User: The target is Mini-ribonuclease 3 from Lachnospiraceae: MEEGMMDLYSSIKERFTLPDVDLRTYSPLALAFLGDGVFEILIRTLIVGEGNLGAGNLHGYSAHIVKASSQRQLLEAVEEELTEEETDIYRRGRNAKSPTRSKNASMADYRIATGYEVLLGYLYLQGKQDRIFELVDLGLRRTGLWRRRS
The starting design is a 93-residue minibinder: SEEYDELNALMDKFLKMFPDPKAEKILEKIKALGDKPAPPEDLVALYKFVEKTARKNIFDIKAQIAAHQLKKLIDGKLENYDEEVVEKLLASN

The two are predicted to dock like this:
């Protein structure tokens, strides 16, 4: 067993002596804030790890993948793969401001993207790093939002 | 509209925490447009103010949560404009 293969959250919690918290008490918007960071570091790692791109190309490529409409596509591509718990968390995040569906496409993207970030933040704080990788990888493959360079 | 109501409310709350006369004038312009979409240069100016303010207040969790929400709302509205125009506005000072 590889004892040093802790997920990032568990490593941070141990190193900085973070308290145990009940995830059910977290504001969905706080979870979305965290999930945004989790998703960002994952995507930036993929972009930088594929090759040495110019700074302008790095920014443009990252912005394309992390924007709300792209996050909506990523969520929708994996929605049927979510567990009941994951679906519930996603829906709570999606509906954090209002339970009613938005008539404006831009607001619908915002709400779905927020739910996606809430889901990722939730999984992160559970130490489910591998599940995050699985969902994001599957979403990227199904949507084509990120293509490997040769 | 519903989309601008959320942005306006969150910006009002943010500006109470971090007053800025320039951002306040831009928000007044956006509110005065009613149902008309805000110019992309005004949306980008608010985005930059929010981002800069958040970077100056990295340990203020209320500021970080509010800034994330605002940036996501503004990004959603900017998706309705030419990406090249938006990128040039974001890159300028």
């Amino acid at each position: 067993m590889e004892e040093g293969m802790m997920d990032l959250y568990s490593s941070i919690k141990e190193r900085f002596t973070l308290p145990d918290v009940d995830l059910r008490t977290y504001s969905p918007l706080a979870l979305a804030f965290l999930g945004d960071g989790v998703f960002e570091i994952l995507i930036r790692t993929l972009i930088v790890g594929e090759g040495n791109l110019g700074a302008g190309n790095l920014h443009g490529y990252s912005a394309h993948i992390v924007k709300a409409s792209s996050q909506r596509q990523l969520l929708e591509a994996v929605e049927e793969e979510l567990t009941e718990e994951e679906t519930d968390i996603y829906r709570r995040g999606r509906n954090a401001k209002s339970p009613t569906r938005s008539k404006n496409a831009s607001m619908a993207d915002y709400r779905i993207a927020t739910g996606y970030e809430v889901l990722l933040g939730y999984l992160y704080l559970q130490g489910k790093q591998d599940r995050i990788f699985e969902l994001v990888d599957l979403g990227l493959r199904r949507t084509g939002l990120w293509r490997r360079r040769s | 509209s519903e989309e601008y109501d959320e942005l306006n409310a969150l910006m009002d709350k943010f500006l109470k925490m971090f007053p800025d006369p320039k951002a306040e004038k831009i928000l007044e312009k956006i509110k005065a447009l009613g149902d008309k979409p805000a110019p992309p240069e005004d949306l980008v100016a608010l985005y930059k103010f929010v981002e800069k303010t958040a970077r100056k207040n990295i340990f203020d969790i209320k500021a970080q949560i509010a800034a994330h929400q605002l940036k996501k709302l503004i990004d959603g509205k900017l998706e309705n404009y030419d990406e090249e125009v938006v990128e040039k506005l974001l890159a300028s000072n």
Where do they meet?

Advisor: The site combines target helices, carrying L29, F33, K67, Y110 and E117, with a loop running from about K97 to M107. Binder helix 4 lies against the helical part, with I61, Q64 and H68 around target F33 and K72 reaching target E117. Helix 1 faces the loop, and E83 on helix 5 pairs with target K67. Every structure and outcome here is computed, not measured.

User: What do E2R and E6I do in binder helix 1?

Advisor: Predicted affinity stays about level, so the starting design remains the running best. R2 finds no lasting partner, while I6 trades a salt bridge with target K97 for nonpolar contact with M107. With packing also gained and lost elsewhere, the changes may cancel.

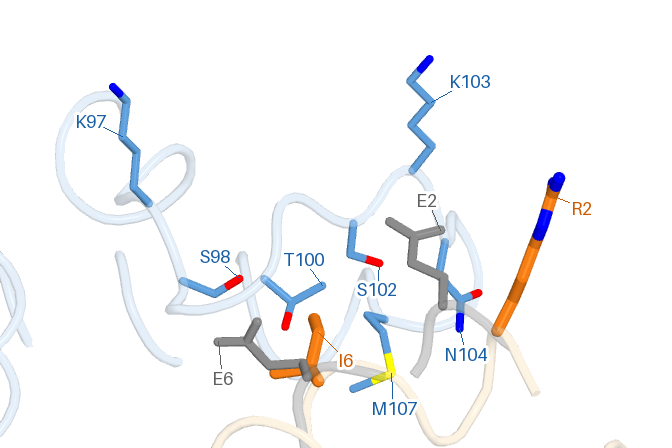
E2R and E6I near target K97, S102 and M107, with old side chains gray, new ones orange and target residues blue. Throughout, dashed lines are the polar contacts of just the one model drawn; the discussion ignores those that don't recur across predictions.

User: How about E2T, Q64M and K72W?

Advisor: This mutant ranks far lower, and no reliable bound structure emerges. In the running best, Q64 rests on target F33, while K72 lies along Y110 and A113, hydrogen-bonds to Q71 and forms a salt bridge with E117. Bulky, uncharged tryptophan plausibly spoils that fit, though the other substitutions may share the blame.

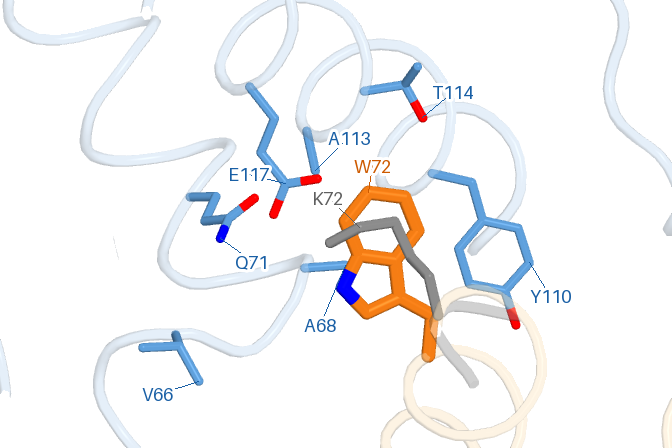
K72W with target Q71, Y110, A113 and E117.

User: And E6D alone?

Advisor: It is predicted to be harmless, with no gain to carry forward. The shorter acid gives up the salt bridge to target K97 and hydrogen-bonds to T100 instead, which suggests that the loop offers alternative partners.

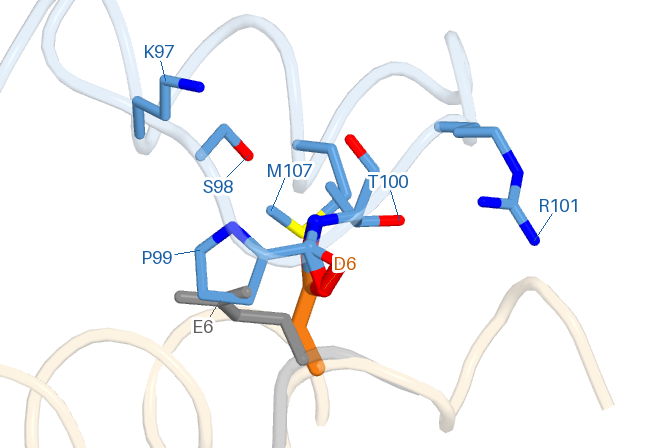
E6D beside target K97 and T100.

User: What happens with G76F in helix 4?

Advisor: Predicted affinity rises sharply, and this becomes the running best. Glycine only grazes target S106, whereas the phenylalanine ring settles among A68, S106, M107, D109 and Y110. It probably fills empty space and buries nonpolar surface, and replacing glycine may also steady the helix.

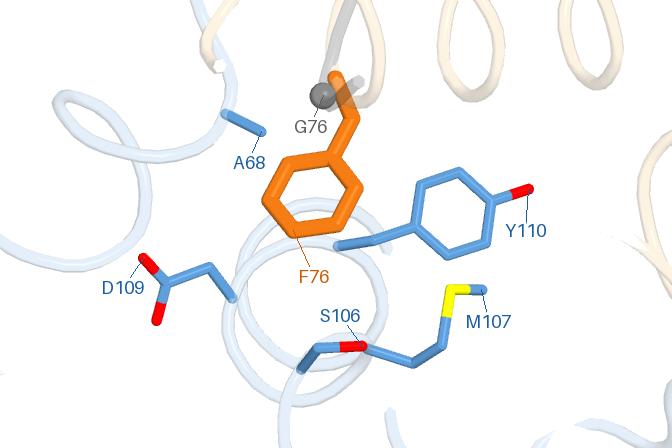
G76F among target A68, S106, M107, D109 and Y110.

User: On that background, what about E6K, Q69D and E79W?

Advisor: The predicted effect is strongly negative, and the binder cannot be placed with confidence. Beforehand, E6 only skims the target, Q69 touches target L29, and E79 hydrogen-bonds to S69 and the backbone of A68. Losing those bonds or putting a charge beside leucine could be costly, but the causes cannot be separated.

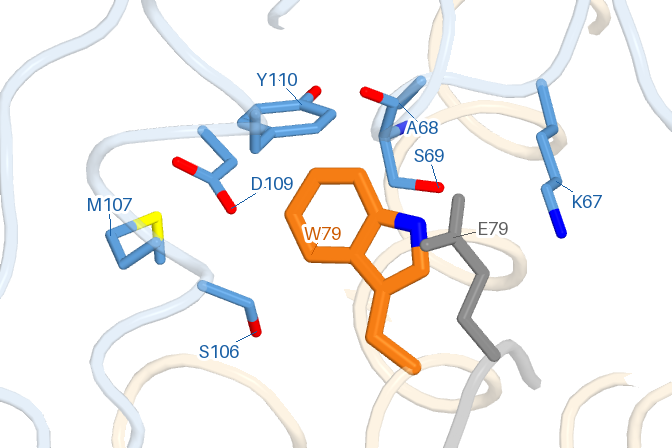
E79W with target K67, A68 and S69.

User: Does E2F change anything?

Advisor: The mutant ranks about the same and is set aside. E2 has no stable partner here, and the new ring leans on target N104, a polar loop residue that probably offers little nonpolar surface to bury.

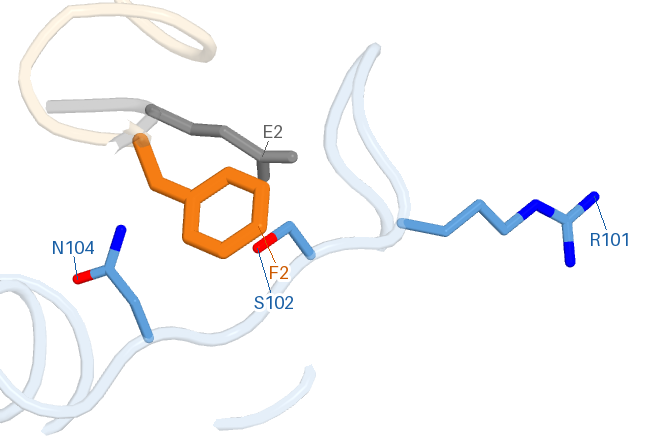
E2F near target R101, S102 and N104.

User: What comes of E3R, Q64S and E83D?

Advisor: The predicted effect is neutral, so the running best stands. R3 drops the hydrogen bonds to target N104 and S106, D83 loses the salt bridge to K67, and S64 still touches F33. Binder E6 gains hydrogen bonds to target S98 and T100, so the lost links may be either minor or compensated.

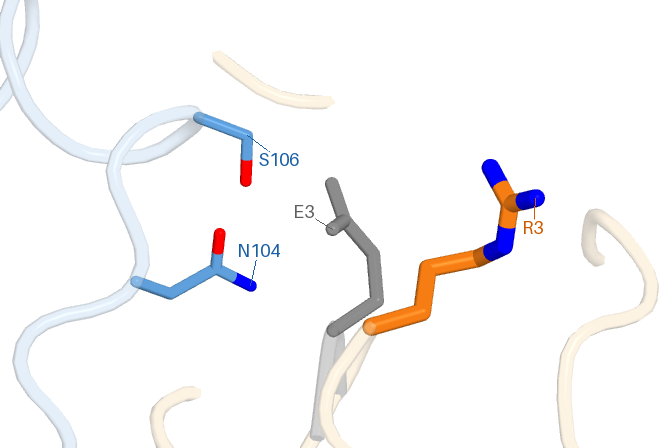
E3R with target N104 and S106.

User: And E87F, in helix 5?

Advisor: Predicted affinity hardly moves, and the mutant is not kept. Neither glutamate nor phenylalanine holds a contact with the target in this comparison.

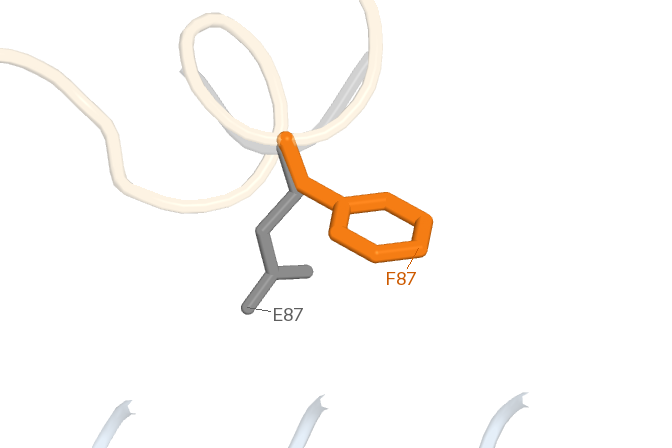
E87F, with no target residue near enough to draw.

User: Suppose L73F and K77I accompany E87F.

Advisor: That mutant scores above the running best and replaces it. F73 keeps leucine's partners, target M107 and Y110, and its ring may fit them more fully. I77 loses lysine's faint touch on M107, while F87 now meets target N57 and G60. Binder E2 also picks up hydrogen bonds to the loop. Since E87F alone is neutral, the gain seems to need at least one of the helix 4 substitutions, but neither is isolated.

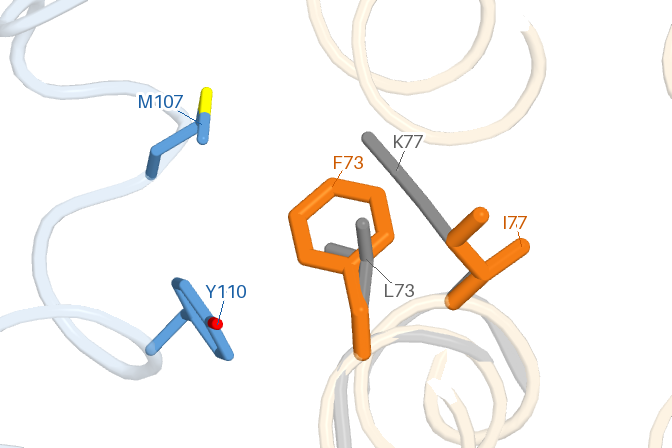
L73F and K77I beside target M107 and Y110.

User: What about E2F together with D75G?

Advisor: The pair is predicted to be helpful, and both carry forward. F2 stays against target N104 but gives up glutamate's hydrogen bonds to S102 and N104. Position 75, in helix 4, has no lasting target contact before or after. The contacts do not explain this gain, and because the neutral E2F result comes from another background, D75G cannot simply take the credit.

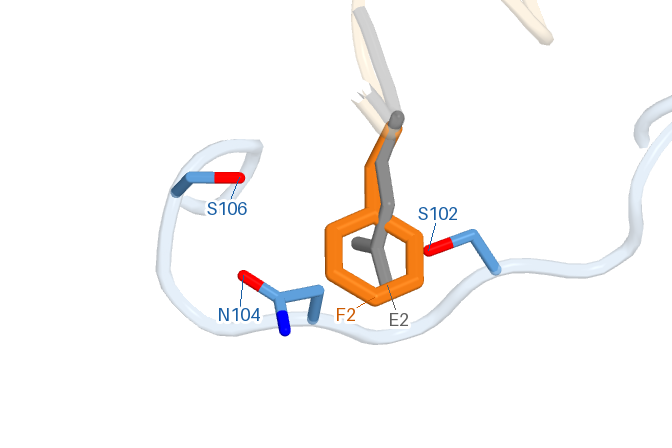
E2F with target S102, N104 and S106.

User: How do E3M and F73Y fare?

Advisor: Predicted affinity falls, so neither stays. Methionine loses the hydrogen bond from E3 to target S106. Y73 still sits against M107 and Y110, but its hydroxyl may be costly to bury there. Either change could account for the drop.

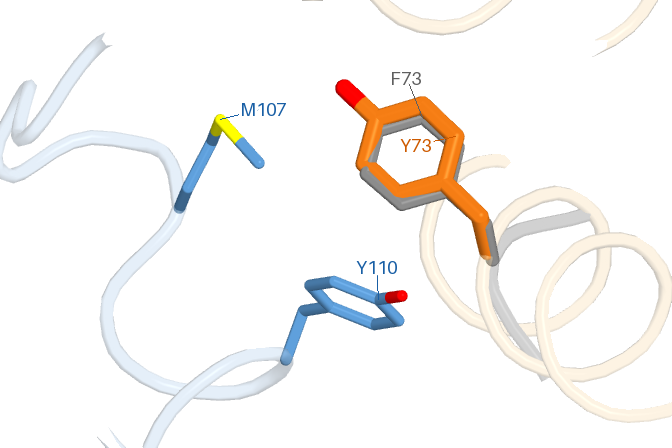
F73Y beside target M107 and Y110.

User: And F87Y?

Advisor: It scores about level with the running best, which keeps F87. Both rings lie against target G60, where the lack of a side chain leaves the helix backbone accessible. The added hydroxyl appears to be tolerated.

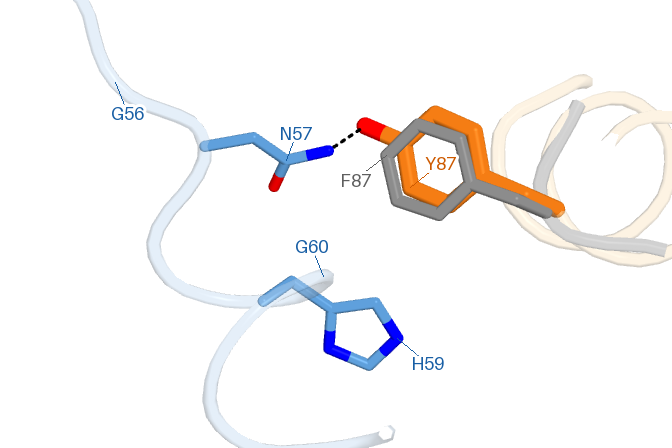
F87Y near target G56, N57, H59 and G60.

User: What do E3D and A9Y do?

Advisor: This mutant ranks lower. The shorter D3 loses the hydrogen bond to target S106, while Y9 touches P99 as alanine does. Binder F2 also slips off target N104, and E6 loses some contact with T100. Helix 1 may sit less well along the loop, through either substitution.

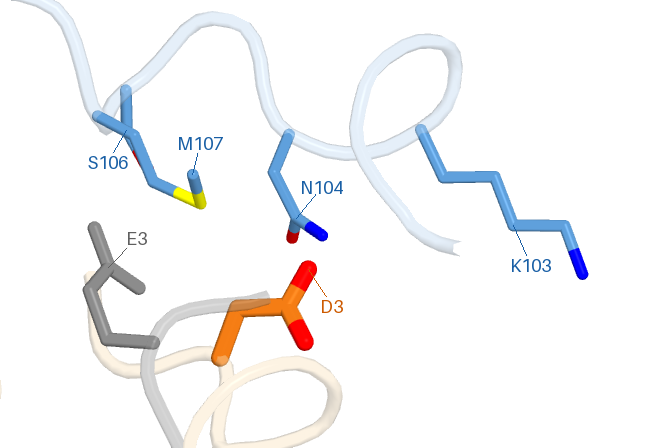
E3D with target K103, N104 and S106.

User: How about K13R with K72V?

Advisor: Together they are predicted to be very harmful. R13, in helix 1, gains contact with target P99, but V72 keeps only Y110, losing the hydrogen bond to Q71, the packing against A113 and the salt bridge with E117. Binder F87 also leaves target G60. The missing lysine is the likeliest cause, though this pair cannot establish that.

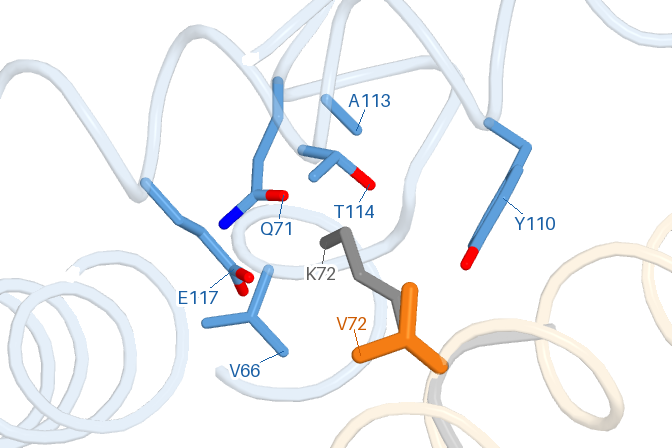
K72V among target Q71, Y110, A113 and E117.

User: And K72T by itself?

Advisor: It scores below the running best. Like valine, threonine retains only target Y110, and binder I65 also loses contact with target F33. This isolates position 72: a short, uncharged side chain apparently cannot replace lysine's reach to Q71 and E117, even with a hydroxyl.

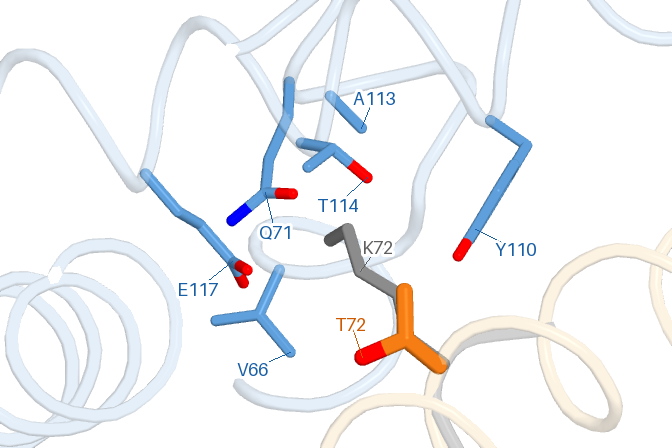
K72T among target Q71, Y110, A113 and E117.

User: Which design is best overall?

Advisor: The one carrying E2F, L73F, D75G, G76F, K77I and E87F ranks far higher than the start, with a confidently predicted interface. Its sequence is: SFEYDELNALMDKFLKMFPDPKAEKILEKIKALGDKPAPPEDLVALYKFVEKTARKNIFDIKAQIAAHQLKKFIGFILENYDEEVVFKLLASN

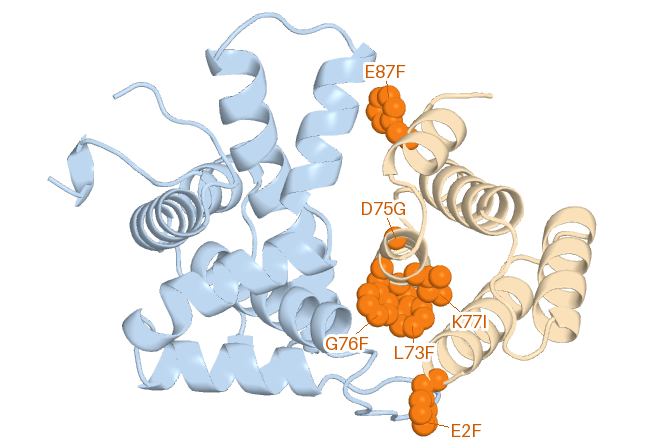
The whole final complex, with the target pale blue, the binder pale orange and side chains that differ from the start as orange spheres.

User: What does this target want from a binder?

Advisor: The predictions favor an interface carried by binder helix 4. Phenylalanine at 76, against target A68, M107 and Y110, is the clearest single gain, and phenylalanine at 73 suits the same patch. Position 72 favors lysine, long enough to lie along target Y110 and charged to pair with E117. Binder I61, I65 and H68 cover the surface around target F33, although no mutant tests them.

The edges look more forgiving. Binder position 6 accepts aspartate or isoleucine, position 2 takes charged or aromatic side chains, and position 87 takes phenylalanine or tyrosine against target G60.

The predictions argue against short or bulky uncharged replacements for K72. On weaker evidence from combined substitutions, they also favor keeping Q69 and E79, avoiding tyrosine at 73, and retaining E3 for its hydrogen bond to target S106, although an earlier background tolerates losing that bond.